# Mutating a nanobody against profilin, variant by variant

The target was profilin, an actin-binding protein, from a jawed vertebrate: MSWQSYVDNLMADGSCQDAAIVGYTDAKYVWASSEGGTFSGITADEIDVIVGKDREAFFTNGLTLGKKKCSVIRDSLPLDGDWTMDIRTKSQGGEPTYNVSVGRAGKVLVLVMGKEGTHGGQLNKKAFSMAEYLRRAGY

The starting binder was a 117-residue nanobody (VHH): QLQLVESGGGLVQAGGSMRLSCAASGFSYIPAMGWHRQAPGKQRELVAKIFSIFTMYDDSVKGRFTISRDNTKNTVYLQMNSLKVEDTAVYYCAAEVNRGGELVTYWGQGTQVTVSS

The site lay mainly on helices near the two ends of the profilin chain. The N-terminal side offered S5, Y6, N9 and L10, with M1 in a loop. The C-terminal side offered K125, K126, S129, M130, Y133, R136 and A137, followed by G138 in a loop. Numbering is sequential along each chain and follows no antibody scheme.

The starting nanobody reached this surface through CDR2 residues F51, I53, F54, T55 and M56, along with framework L46 and CDR3 L103. Its K49 and E96 each hydrogen-bonded to profilin Y133.

All structures and effects here came from comparing predicted complexes, and none was measured. Each variant was built on the best design so far, the incumbent, and judged against it.

## F54→Q and E102→K

Combining F54→Q in CDR2 with E102→K in CDR3 was predicted to weaken binding greatly. The F54 ring had rested against profilin N9, L10, K126, S129 and M130, bridging both sides of the site, while E102 had only grazed profilin R136. The variant could not be placed reliably on the target. Losing the ring and bringing a positive charge near an arginine were both plausible costs, but this pair could not separate them.

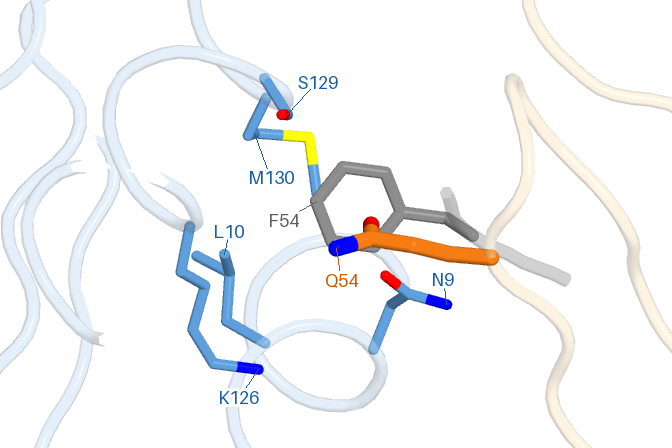
Close-up of F54→Q, with the old side chain in gray, the new one in orange, and profilin N9, L10, K126, S129 and M130 in blue. Dashes in these pictures mark polar contacts in a single prediction; the text goes by what most predictions agree on, which may be fewer bonds.

## F54→D

On its own, F54→D was predicted to be strongly deleterious. Again, no trustworthy bound structure emerged. Aspartate is short and charged, so it probably could neither cover profilin L10 and M130 as the ring had nor repay the cost of shedding its water, even with profilin K126 nearby.

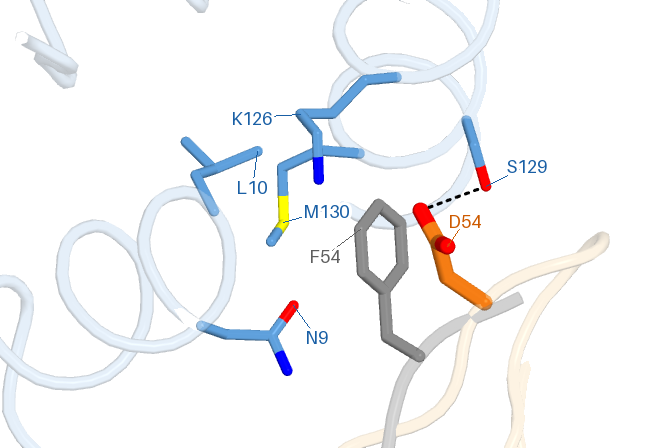
F54→D shown with profilin N9, L10, K126, S129 and M130.

## F51→V

Predicted affinity decreased sharply with F51→V in CDR2. The phenylalanine had lain against profilin M130 and Y133, and with valine the nanobody's placement became uncertain. Valine is also hydrophobic, which suggested that the position needed the reach or flat face of a ring. The starting design remained the incumbent.

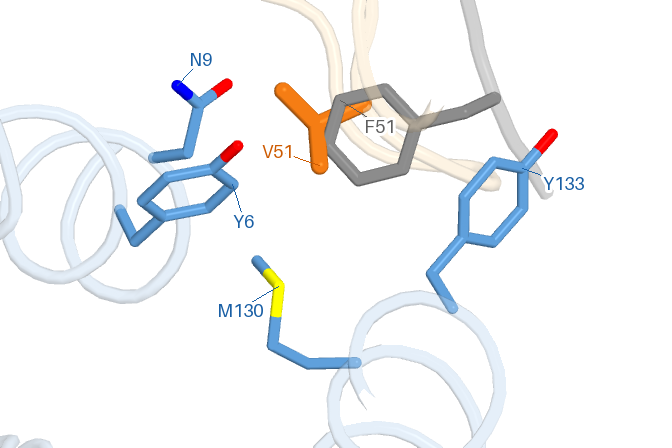
F51→V shown with profilin Y6, N9, M130 and Y133.

## N98→S

The CDR3 mutation N98→S was predicted to be beneficial, and this variant became the incumbent. N98 had made only marginal contact with profilin R136, and serine made no consistent contact with the target, so the contacts did not explain the gain. A smaller side chain may simply have suited the loop better.

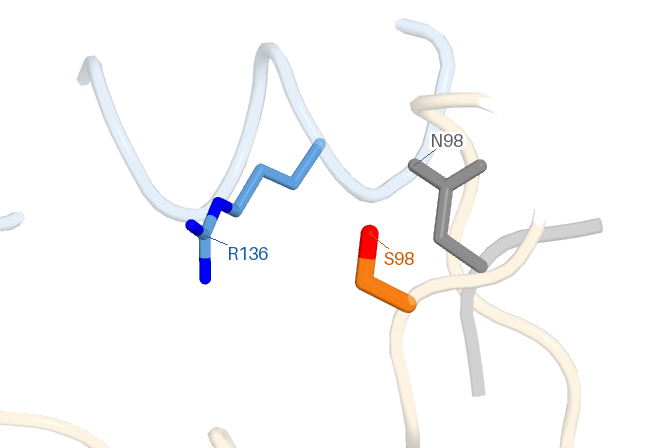
N98→S shown with profilin R136.

## F54→Q and T55→L

The variant carrying F54→Q and T55→L underperformed the incumbent in silico by a wide margin. Its binding geometry was too uncertain to read. T55 had made a backbone hydrogen bond to profilin N9, an interaction that a side-chain swap need not break. Losing the F54 ring was the likelier culprit, given the aspartate result, although leucine's effect was not isolated.

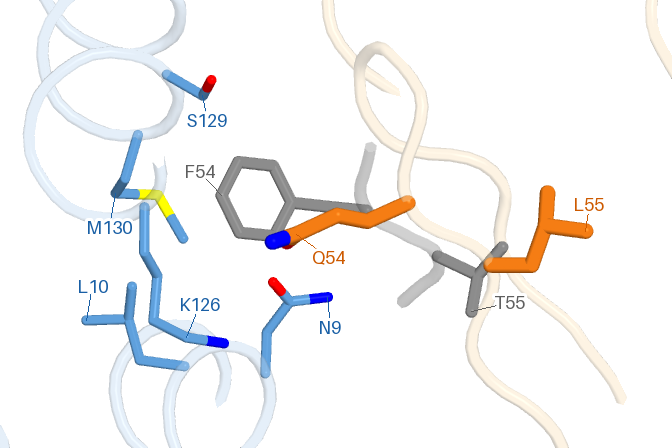
F54→Q and T55→L shown with profilin N9, L10, K126, S129 and M130.

## P31→D

In CDR1, P31→D was predicted to strengthen binding greatly, and it was carried forward with N98→S. Proline had scarcely reached profilin R136, whereas aspartate settled against it and formed a salt bridge.

CDR3 contacts changed too. Nanobody S98 now touched profilin R136 and hydrogen-bonded to its backbone, and nanobody G101 made a backbone-to-backbone hydrogen bond with profilin G138. Nanobody L103 gave up its contact with R136. The gain plausibly came from pairing the arginine's charge and seating the neighbouring loop better, a reminder to look beyond the mutated residue.

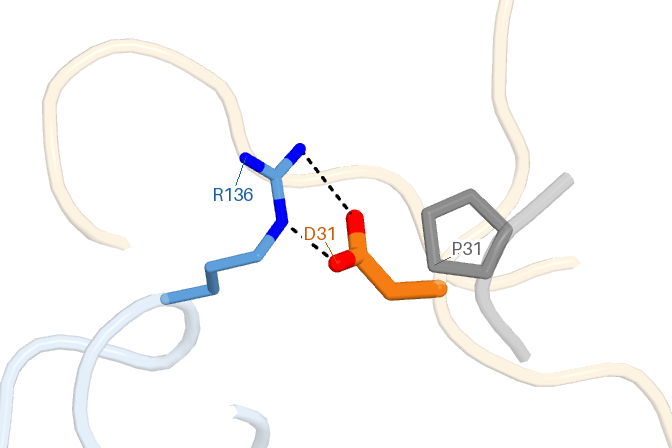
P31→D shown with profilin R136.

## F51→V with D31 and S98 present

Repeated on the new incumbent, F51→V gave much lower predicted affinity. This time the complex could be interpreted. F51 had contacted profilin Y6, M130 and Y133, while valine reached only Y133.

The losses spread along CDR2. F54 no longer touched profilin N9, T55 lost its backbone hydrogen bond to that residue, and M56 lost contact with profilin S5. The ring at 51 therefore seemed to help hold the loop against the N-terminal helix.

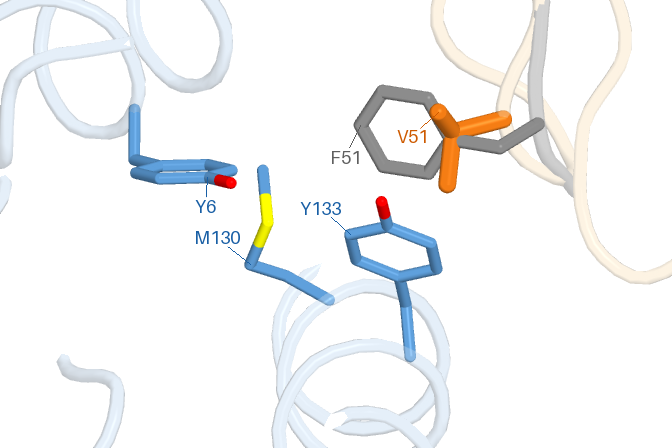
F51→V shown with profilin Y6, M130 and Y133.

## D31→R

Reversing the charge with D31→R was predicted to be severely deleterious. The mutation removed the carboxylate that had paired with profilin R136, and no dependable binding mode was found. Repulsion between two arginines was a natural explanation, and the extra bulk may have added to it.

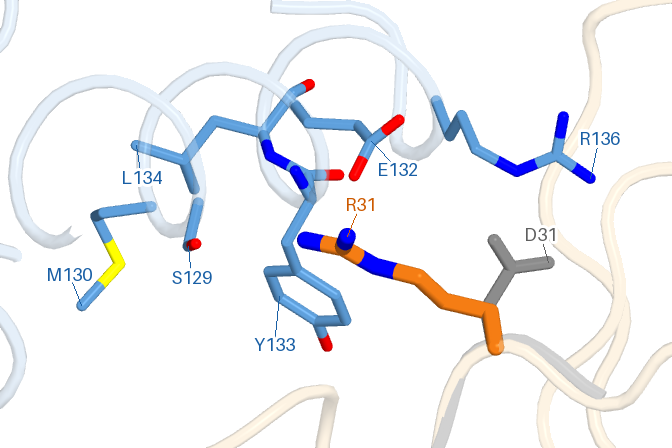
The D31→R variant laid onto the earlier design's pose, with profilin S129, M130, E132, Y133, L134 and R136.

## T55→S and S98→T

Together, T55→S and S98→T caused a large decrease in predicted affinity. S55 kept the backbone hydrogen bond to profilin N9. T98, however, only brushed profilin R136 and lacked serine's hydrogen bond to its backbone. The bond from nanobody G101 to profilin G138 also disappeared, as did a contact between nanobody I53 and profilin K125.

Threonine's extra methyl group may have crowded CDR3 away from the end of the helix. Because both loops lost contacts, a contribution from T55→S could not be excluded.

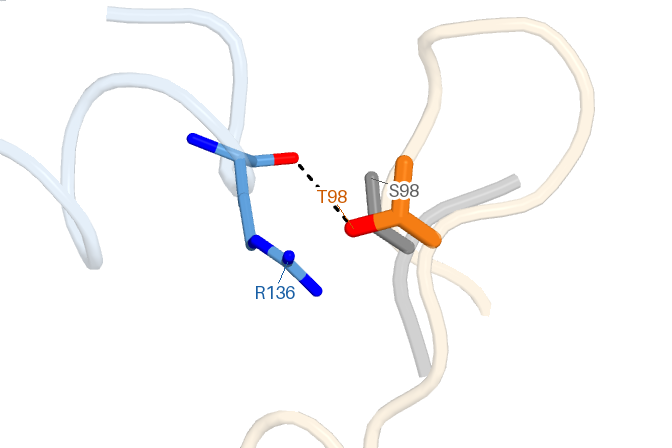
S98→T shown with profilin R136.

## G101→Q

G101→Q in CDR3 was predicted to weaken binding. Glycine's main-chain hydrogen bond with profilin G138 gave way to glancing contacts between glutamine and profilin A137 and G138. Glycine can adopt backbone angles that are costly for other residues, and that freedom, or its small size, probably allowed the close approach.

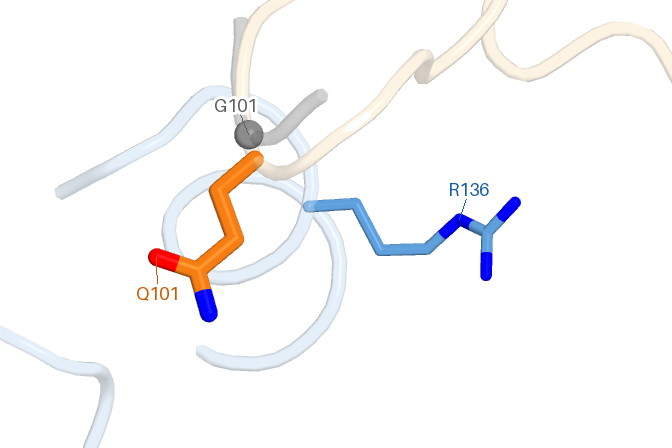
G101→Q shown with profilin R136.

## D31→Q

Predicted affinity was far lower after D31→Q. Glutamine still lay against profilin R136, but its neutral amide could not form the salt bridge. Taken with the proline and arginine results, this suggested that the negative charge was what made D31 valuable and that touching the arginine was not enough.

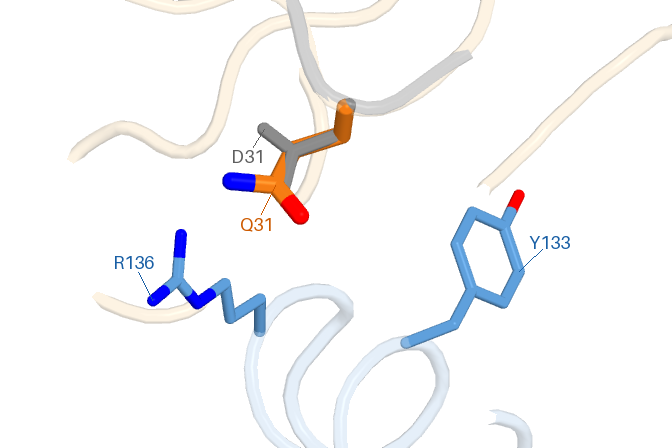
D31→Q shown with profilin Y133 and R136.

## F51→Y and M56→F

The CDR2 pair F51→Y and M56→F outperformed the incumbent in silico, and both mutations were kept alongside D31 and S98. Tyrosine preserved the ring's contacts with profilin Y6, M130 and Y133, reached M1 as well, and added a hydrogen bond to N9.

F56 touched only profilin M1 and S5, where methionine had also reached Y6 and N9, and nanobody I53 lost its contact with profilin K125. Adding a hydroxyl while keeping the ring was an attractive explanation for the gain, but neither mutation was tested alone.

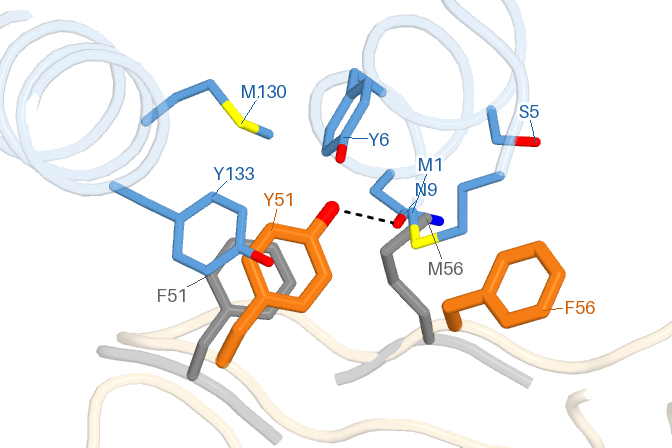
F51→Y and M56→F shown with profilin M1, S5, Y6, N9, M130 and Y133.

## Y51→W and I53→V

Pairing Y51→W with I53→V was predicted to be deleterious. Tryptophan still contacted profilin M1, Y6, M130 and Y133, but lacked the hydrogen bond to N9. The shorter V53 lost isoleucine's contact with profilin S129. Either loss could have mattered, and a new contact between nanobody D31 and profilin Y133 apparently did not make up the difference.

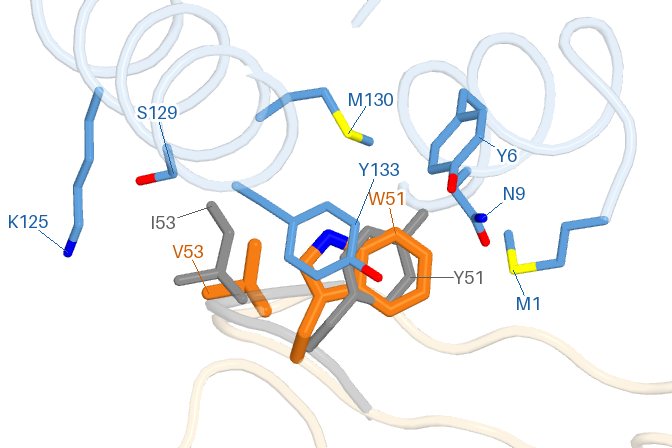
Y51→W and I53→V shown with profilin M1, Y6, N9, K125, S129, M130 and Y133.

## E96→I

With E96→I in CDR3, predicted affinity decreased steeply. Glutamate had hydrogen-bonded to profilin Y133, whereas isoleucine, whose side chain has no polar group, made no lasting contact with the target. Nanobody L103 also lost its contact with Y133. The hydrogen bond may thus have both engaged the tyrosine and helped position CDR3 around it.

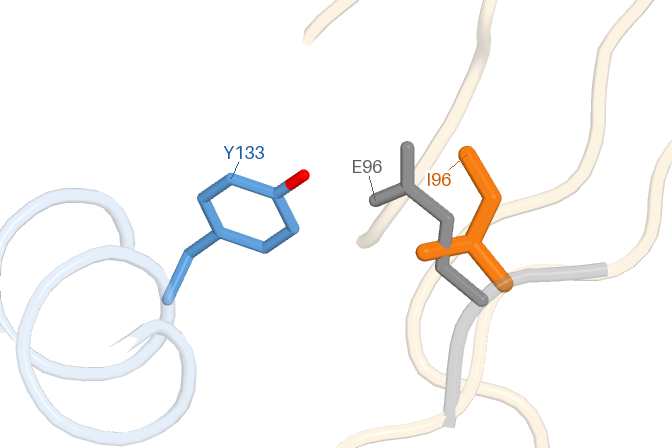
E96→I shown with profilin Y133.

## F56→M and R99→E

The reversion F56→M, combined with R99→E in CDR3, was predicted to weaken binding substantially. Methionine kept the contacts with profilin M1 and S5 and regained N9. Elsewhere, nanobody K49 lost its hydrogen bond to profilin Y133, and nanobody Y51 no longer touched profilin M1.

Neither arginine nor glutamate at 99 contacted the target consistently. F56 may have supported its neighbours better once Y51 was present, but the charge reversal could also have acted through loop shape or longer-range electrostatics.

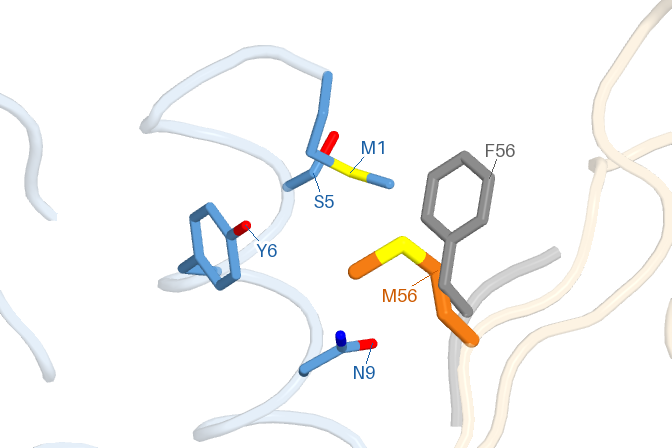
F56→M shown with profilin M1, S5, Y6 and N9.

## F56→L and L103→Y

The variant with F56→L and L103→Y badly underperformed in silico, leaving the incumbent unchanged. F56 had covered profilin M1 and S5, and L103 had rested against profilin Y133 and A137. The new complex was too uncertain to assign contacts. Less surface at 56 or crowding at 103 could have been responsible, separately or together.

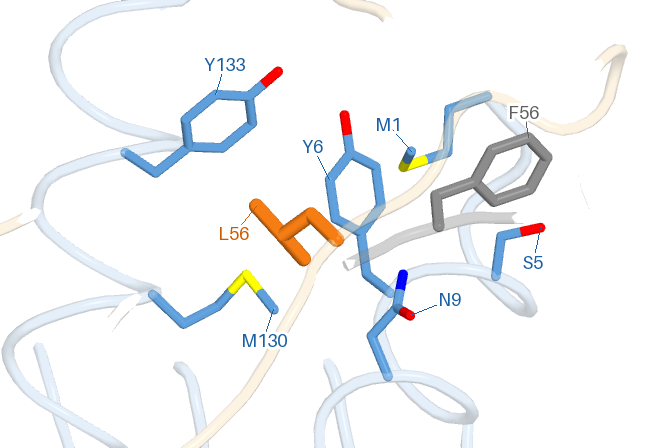
F56→L shown with profilin M1, S5, Y6, N9, M130 and Y133.

## The resulting design

The best design overall carried P31→D, F51→Y, M56→F and N98→S, and its predicted affinity was much higher than that of the starting nanobody. Its interface was modelled with confidence.

Its sequence was: QLQLVESGGGLVQAGGSMRLSCAASGFSYIDAMGWHRQAPGKQRELVAKIYSIFTFYDDSVKGRFTISRDNTKNTVYLQMNSLKVEDTAVYYCAAEVSRGGELVTYWGQGTQVTVSS

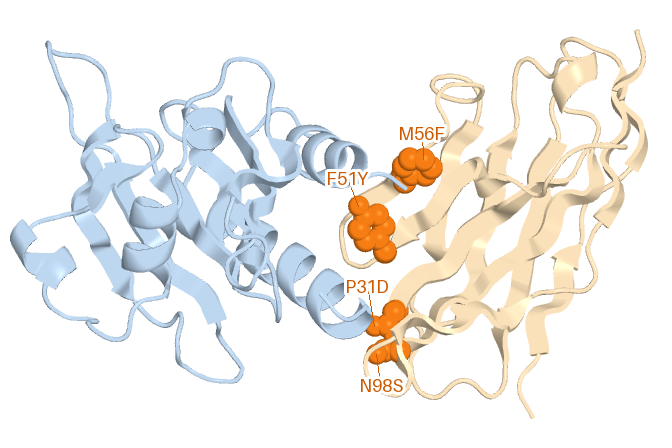
The whole final complex, with profilin in pale blue, the nanobody in pale orange, and the side chains that differ from the start as orange spheres.

## What profilin wanted from a binder

The predictions favored an aromatic CDR2 core spanning both helices. Nanobody F54 covered the patch around profilin L10 and M130, and every variant with a polar or charged residue there fared far worse. Position 51 also appeared to need a ring, as valine was strongly disfavored in both backgrounds. The preferred combination was Y51, hydrogen-bonded to profilin N9, with F56 against profilin M1 and S5. Replacements of I53, T55, F56 and L103 were tested only in pairs, so the case for keeping each was less direct.

Around that core, the predictions favored specific polar partners. These were a negative charge at nanobody position 31 for profilin R136, and the hydrogen-bonding E96, accompanied by K49, for profilin Y133. Small CDR3 residues, S98 and G101, suited the close approach to the backbone of profilin R136 and G138.

On this computed evidence, the changes to avoid were removing the rings at 51 or 54, neutralizing or reversing the charge at 31, making 96 hydrophobic, and adding bulk at 101 or, less certainly, at 98.